Target, a biotin-requiring enzyme from Bacillaceae (possibly one domain of it): MSSYRTVQSEYQGKVEKVFVNRGGFVHEWEPLFSIKTAHGSVKKVEISSCGIVEKVNVRTGDIVVADMTLAILKEDQLPSGSD

Starting design, a 74-residue minibinder: SSGESEEEERNRRAYLYFKNVIRKYMAGEDEEEVKFAVEIFRDLSKEERDAVIKFFKENGEEDELELLLKLVNA

Co-folded model of the target and the binder:
């Protein structure tokens, strides 16, 4: 799966917001999720790639653990759109 | 099937989270995380709480469960 990228959480806590849906396009540096963590802080989950969301593994209110996969992106290939 | 599979996975993740937090607390670590986890547990639906409790019991982790519930009910 050379074109796929996992979006992993560095945090454990509770999903506050899901900014993406399956089939949606994600621009670089757009937040995909926010996680409410201990001490009341909210952490954004972002990725430097762009592409189409292949799968979303969590929903608002879900409990997440560190290093779990939150979503899978299918990254676009630069020359594929020239045809 | 589709909703049930996702709900089962969600409940299993919740169980793993509470298990990890309570075990670290038993080892003297992460007191802030256990307070946060207690708040999360209190906000679970009855169905979700029952599922998490079932996972603890099925895995023979009753000491961990007892401590978690004691903290939740404190």
């Amino acid at each position: 799966m050379s074109s796929y990228r996992t979006v992993q959480s560095e945090y454990q806590g509770k999903v506050e917001k899901v900014f993406v849906n399956r089939g949606g396009f994600v621009h670089e540096w757009e937040p995909l999720f926010s996680i409410k963590t201990a001490h009341g802080s909210v952490k954004k989950v972002e990725i430097s790639s762009c592409g189409i969301v292949e799968k979303v593994n969590v929903r608002t209110g879900d409990i997440v653990v560190a290093d779990m996969t939150l979503a899978i992106l299918k990254e676009d290939q630069l020359p594929s759109g020239s045809d | 099937s589709s909703g049930e599979s996702e709900e089962e996975e969600r409940n299993r993740r919740a169980y793993l989270y509470f298990k990890n937090v309570i075990r670290k607390y038993m080892a003297g670590e992460d007191e802030e995380e256990v307070k946060f986890a207690v708040e999360i547990f209190r906000d679970l639906s009855k169905e979700e709480r029952d599922a998490v409790i079932k996972f603890f019991k099925e895995n023979g982790e009753e000491d961990e469960l007892e401590l978690l519930l004691k903290l939740v009910n404190a």

The site consists mostly of target loops, with some adjoining strand residues. On the binder's first helix, E6 forms a salt bridge with target R59, while R10 and R13 pair with target D62. Binder Y17 and F18 rest on an exposed nonpolar patch around target I63. On the binder's second helix, E33 hydrogen-bonds to target Q12, F36 lies across target G13, K36, T37 and A38, and I40 meets target I63. All structures and binding effects here are computed rather than measured, and may be mistaken.

## Step 1: N20Q

With N20Q, the binder is expected to bind more tightly. On the first helix, N20 only grazes target Q12, whereas Q20 hydrogen-bonds to it. Glutamine carries the same amide one carbon farther out, and that reach probably accounts for the gain. This variant becomes the running best.

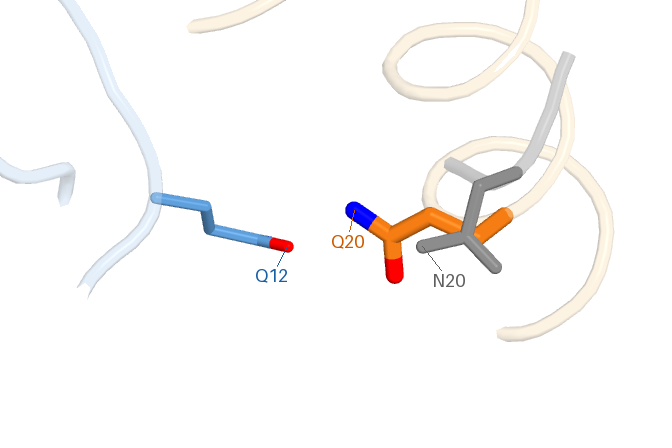
N20Q beside target Q12, with the old side chain gray, the new one orange and target residues blue. In every panel, a dashed line is a polar contact in that particular model; the text follows the consensus of the predictions, so the two can differ.

## Step 2: E33Y/F36G

Judged against the running best, the E33Y/F36G variant's predicted hold on the target is looser. Y33 gives up glutamate's hydrogen bond to target Q12 and leans on target H39. G36 makes a backbone hydrogen bond with target A38, but leaves no ring to cover the neighboring surface. New contacts elsewhere, including a salt bridge from binder E39 to target K36, apparently do not compensate. Neither change is kept.

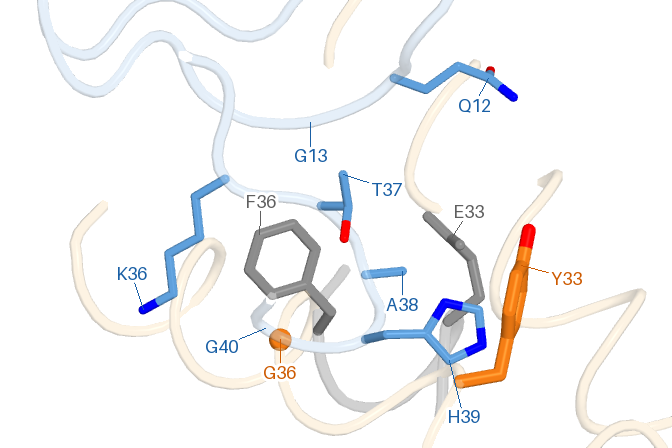
E33Y/F36G with target Q12, G13 and the K36 to G40 segment.

## Step 3: R13Y/V21I

As far as binding the target goes, R13Y/V21I is predicted to be beneficial. On the first helix, R13 pairs with target D62 and touches target M68. Y13 gives up the salt bridge and lies against target V65 and M68, nonpolar side chains that suit an aromatic ring. I21, like valine, just brushes target Q12. The contacts point to Y13, although the two changes are not tested apart. Both carry forward.

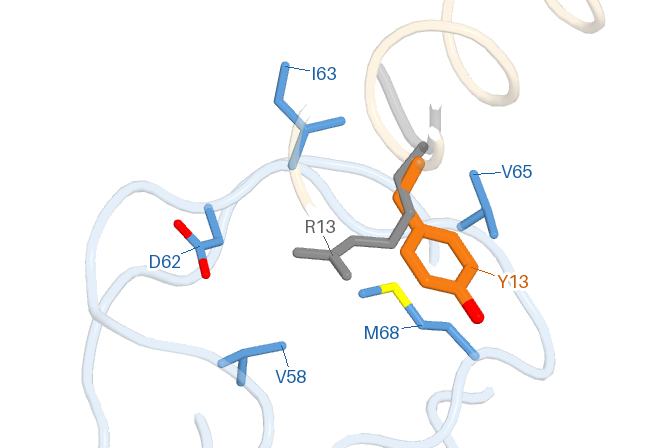
R13Y among target D62, I63, V65 and M68.

## Step 4: R10Y/F18V/L44F

With R10Y/F18V/L44F, the binder is expected to bind much less tightly, and it adopts a different pose. Y10 lacks arginine's salt bridge to target D62 and ends up against target Q12, V65 and A66. The smaller V18 loses phenylalanine's contact with target I63, and F44, in a loop, finds no lasting partner. Removing a charged and a nonpolar anchor together may explain the move. The variant is dropped.

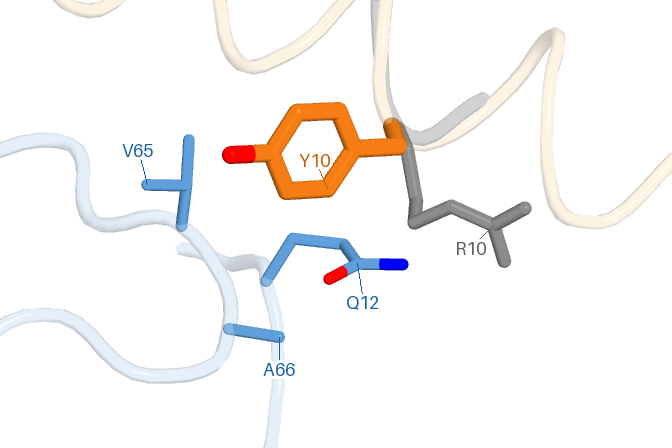
R10Y with target Q12, V65 and A66, the old binder superimposed on the new pose.

## Step 5: Y13F/L16Y/L44F

The Y13F/L16Y/L44F variant's modelled hold on the target is much looser than that of the running best. F13 still covers target V65 and M68, and Y16 loses only a glancing contact with target V65. F44 now rests on target I63, while binder A14 loses touch with that residue. These modest differences do not explain so large a loss. The running best stands.

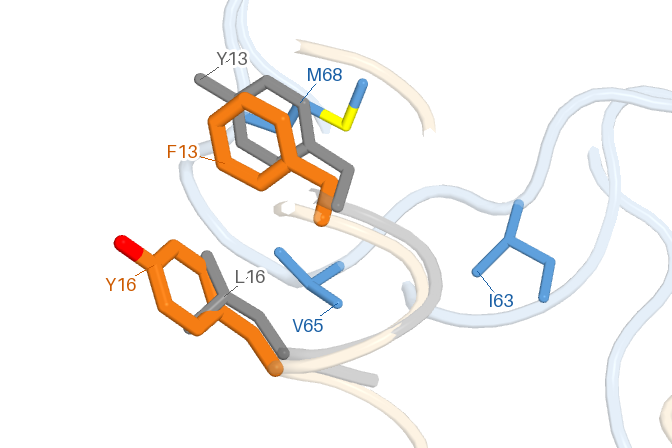
Y13F/L16Y near target I63, V65 and M68.

## Step 6: Y13R/I21Y/K24E

For predicted binding, Y13R/I21Y/K24E is strongly detrimental. The variant cannot be placed reliably, so its contacts are unknown. It removes the ring from target V65 and M68, and adds bulk and a charge reversal at first-helix positions bordering target Q12. Earlier designs dock with R13, so that reversion is unlikely to be the whole cause. Nothing is kept.

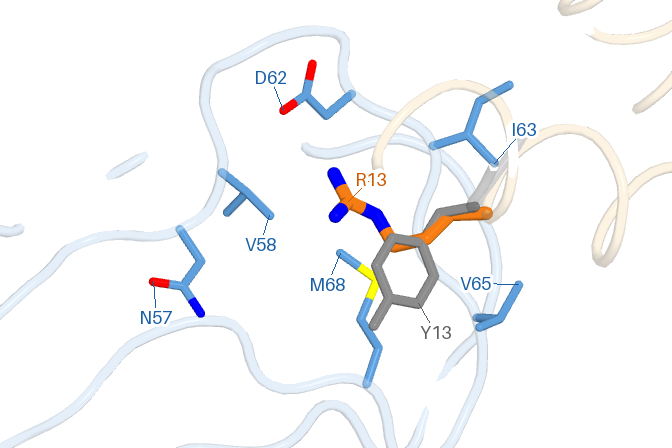
Y13R with target D62, I63, V65 and M68.

## Step 7: E7K/A14E/F36Y

With E7K/A14E/F36Y, the binder is expected to bind less tightly. Position 7 has no stable contact before or after. Y36 keeps the ring on target K36, T37 and A38 and adds a hydrogen bond to the backbone of target K36. E14 still touches target I63, but places a carboxylate against a nonpolar side chain, where shedding water is costly. That may outweigh the added bond. The variant is dropped.

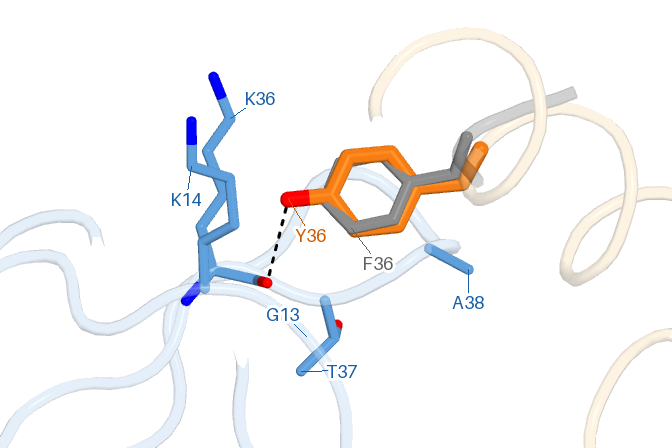
F36Y with target G13, K14, K36, T37 and A38.

## Step 8: V34A/D43E

Compared with the running best, the V34A/D43E variant's computed hold on the target is neither firmer nor looser. Position 34, on the second helix, stays out of contact. D43 hardly reaches target K14, while the longer E43 forms a salt bridge with it. Such a pair may be worth little at the edge of an interface, where water competes for both charges. The running best is unchanged.

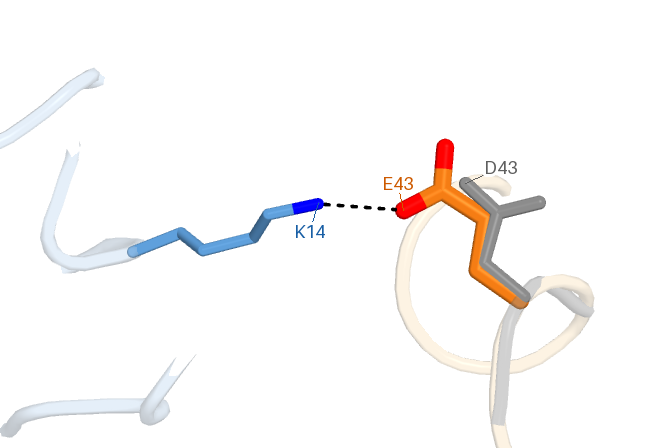
D43E beside target K14.

## Step 9: F18Y/E32G/F36Y

As far as binding goes, F18Y/E32G/F36Y is predicted to be highly detrimental. Y18 stays on target I63, Y36 again bonds to the backbone of target K36, and G32 loses only a faint contact with target H39. The contacts leave the loss unexplained. Glycine may destabilize the second helix, or the added hydroxyls may be costly to bury. None of the changes is retained.

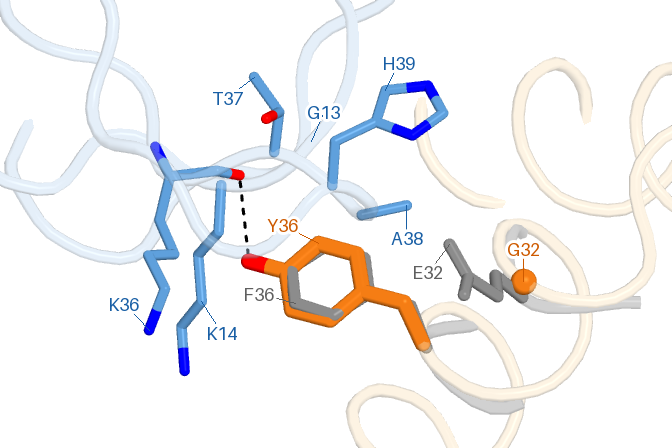
E32G/F36Y along target K36, T37, A38 and H39.

## Step 10: K24R/E33Y

With K24R/E33Y, the binder is expected to bind less tightly. R24, like lysine, only skims target Q12. Y33 keeps contact with target A38 and, along with binder E32, settles against target H39, but the hydrogen bond to target Q12 is gone. As in step 2, the ring seems a poor trade for glutamate, though it is never tested alone. The variant is dropped.

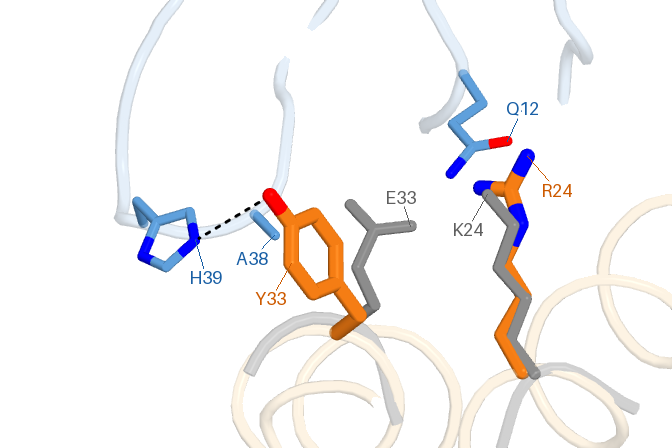
K24R/E33Y with target Q12, A38 and H39.

## Step 11: A14F/E32N/F36L

Judged against the running best, the A14F/E32N/F36L variant's predicted hold is far looser, and the pose shifts. F14 spreads from target I63 onto V65 and M68, while binder Y13 leaves target V65 and binder Y17 leaves target I63. The large ring seems to displace its neighbors. L36 retains only target A38 from the surface that phenylalanine covers, and N32 is out of contact. The running best stands.

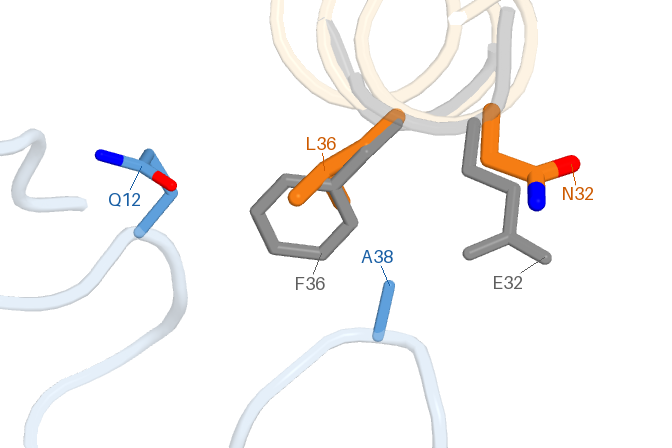
E32N/F36L with target Q12 and A38, the old binder superimposed on the new pose.

## Step 12: K24R/E33Q/D43N

For modelled binding, K24R/E33Q/D43N is strongly detrimental. Q33 preserves both the hydrogen bond to target Q12 and the contact with target A38. R24 and N43 lose only marginal contacts, with target Q12 and K14 respectively. These contacts say little about the result, but removing two negative charges from the helix facing target K14 and K36 may weaken longer-range attraction. Nothing carries forward.

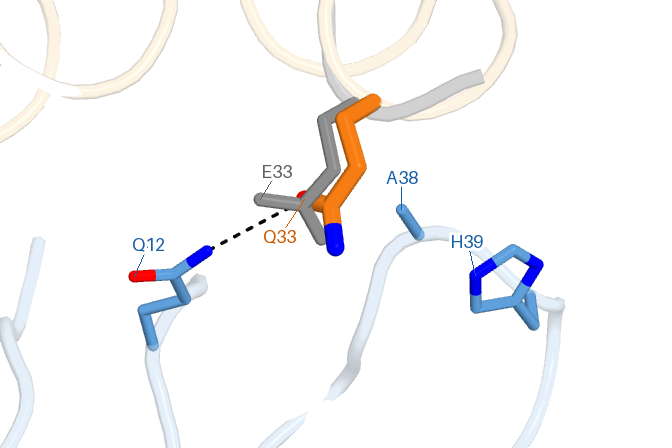
E33Q with target Q12, A38 and H39.

## Step 13: Y13I/Q20N/I40W

With Y13I/Q20N/I40W, the binder is expected to bind much less tightly, and no dependable pose emerges. The changes remove the ring over target V65 and M68, shorten the amide that reaches target Q12, and put the largest side chain where isoleucine meets target I63. Crowding by W40 is plausible, but the three effects cannot be separated. The variant is dropped.

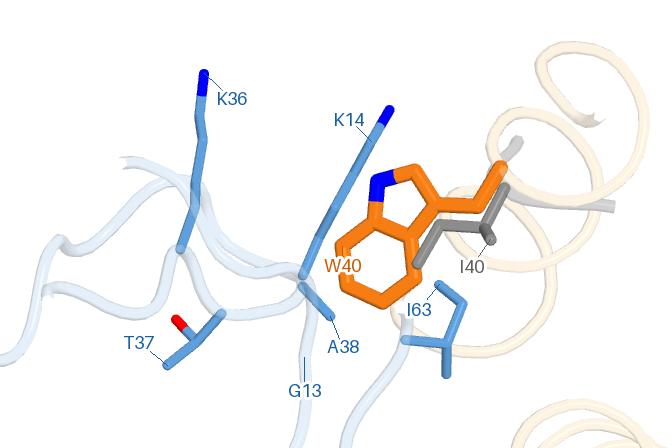
I40W with target G13, K14, K36 and I63.

## Step 14: A14L/Q20N/A27K

The A14L/Q20N/A27K variant's computed hold on the target is much looser than that of the running best. The pose shifts: L14 sits on target V65 and M68 instead of I63, and binder Y13 moves from target V65 to D67. The resemblance to step 11 suggests that position 14 has little room. N20 also loses the hydrogen bond to target Q12, while position 27 stays out of contact. No change is kept.

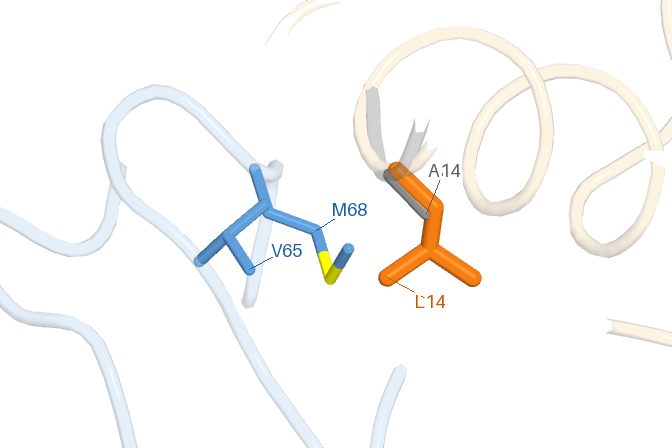
A14L with target V65 and M68, the old binder superimposed on the new pose.

## Step 15: D30G

As far as binding the target goes, D30G is predicted to be neutral. Position 30 lies in the loop between the first two helices and has no steady target contact with either residue. Binder E33 loses its hydrogen bond to target Q12 at no evident cost, which suggests that this bond alone does not explain the value of glutamate there. The running best keeps D30.

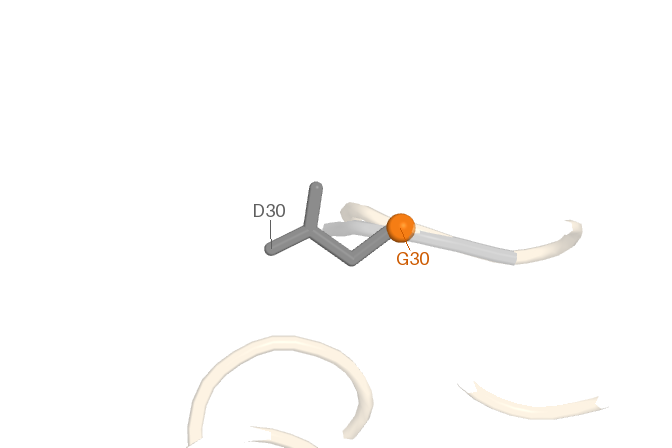
D30G, with no target residue close enough to be drawn.

## Step 16: E9R/M26Q/I40L

With E9R/M26Q/I40L, the binder is expected to bind more tightly. E9 has no stable partner, whereas the long R9 hydrogen-bonds to the backbone of target N57, despite approaching the like charge of target K55. L40 keeps the contact with target I63 and adds one with target K14, whose hydrocarbon stem can accommodate a nonpolar neighbor. Position 26 stays clear of the target. Either new contact could supply the gain, and all three changes enter the running best.

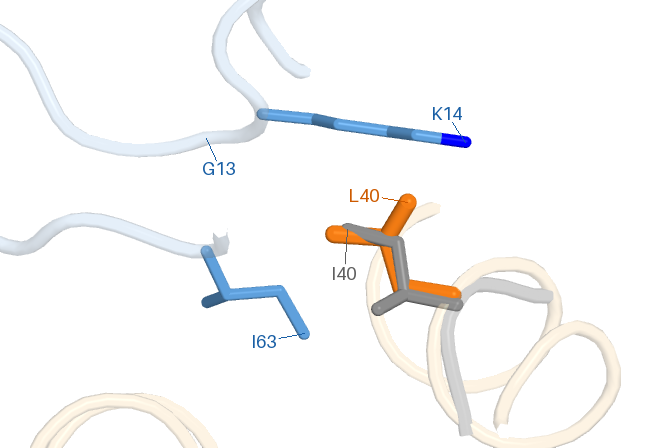
I40L with target G13, K14 and I63.

## Step 17: E33I/L40I

Judged against the running best, the E33I/L40I variant's predicted hold on the target is looser. I33 touches target A38 but cannot hydrogen-bond to target Q12, and binder Q20 loses its bond to that residue too. I40 keeps target I63 but no longer reaches target K14. Both losses may contribute, and the variant is dropped.

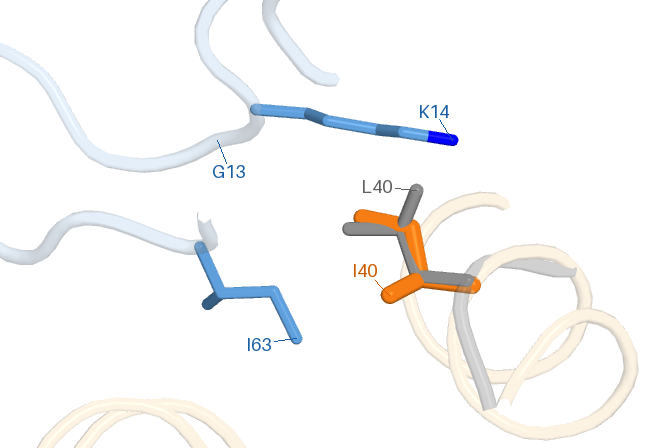
L40I with target G13, K14 and I63.

## Step 18: I21Y/E32Q/L40I

For predicted binding, I21Y/E32Q/L40I is strongly detrimental. Y21 presses against target Q12 and hydrogen-bonds to it, while binder E33 loses its own bond there. Q32 remains at the fringe of target A38 and H39, and I40 again gives up target K14. The contacts account only partly for the size of the loss; crowding near target Q12 or the lost negative charge may add to it. The running best stands.

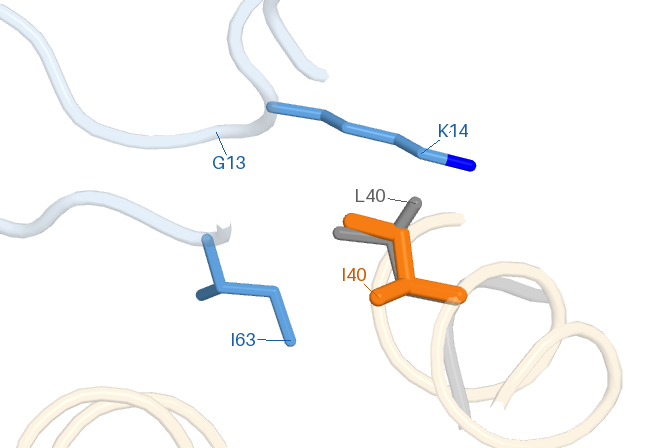
L40I beside target G13, K14 and I63.

## The final design

The best design is that of step 16, which carries E9R/R13Y/N20Q/V21I/M26Q/I40L. It has a confidently modelled interface and is predicted to bind far more tightly than the starting design.

Final sequence: SSGESEEERRNRYAYLYFKQIIRKYQAGEDEEEVKFAVELFRDLSKEERDAVIKFFKENGEEDELELLLKLVNA

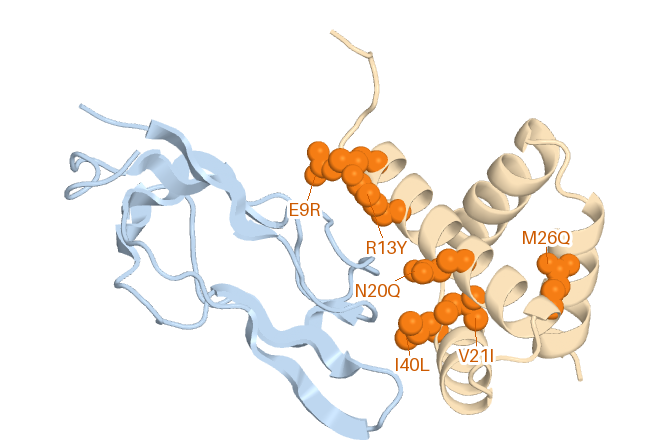
The final complex, with the target pale blue, the binder pale orange and side chains that differ from the start as orange spheres.

## What the target wants

The predictions favor nonpolar cover for target I63, V65 and M68. Binder Y13 spans the last two, while Y17, F18 and a small A14 gather on the first. On the binder's second helix, they favor leucine at 40, reaching target I63 and K14, and phenylalanine at 36, across target K36, T37 and A38.

Around this core, they favor long polar side chains: binder R10 for target D62 and binder R9 for the backbone of target N57, with binder Q20 and E33 for target Q12. Only the glutamine's benefit is shown by a single change, so the other preferences are inferred from combinations.

The predictions argue against bulk or charge at binder position 14, tyrosine at 21, and replacing E33 or F36. Variants that remove acidic residues from the second helix also fare poorly. An extra hydrogen bond or salt bridge is no guarantee of tighter predicted binding, as the variants with Y21, Y36 and E43 illustrate.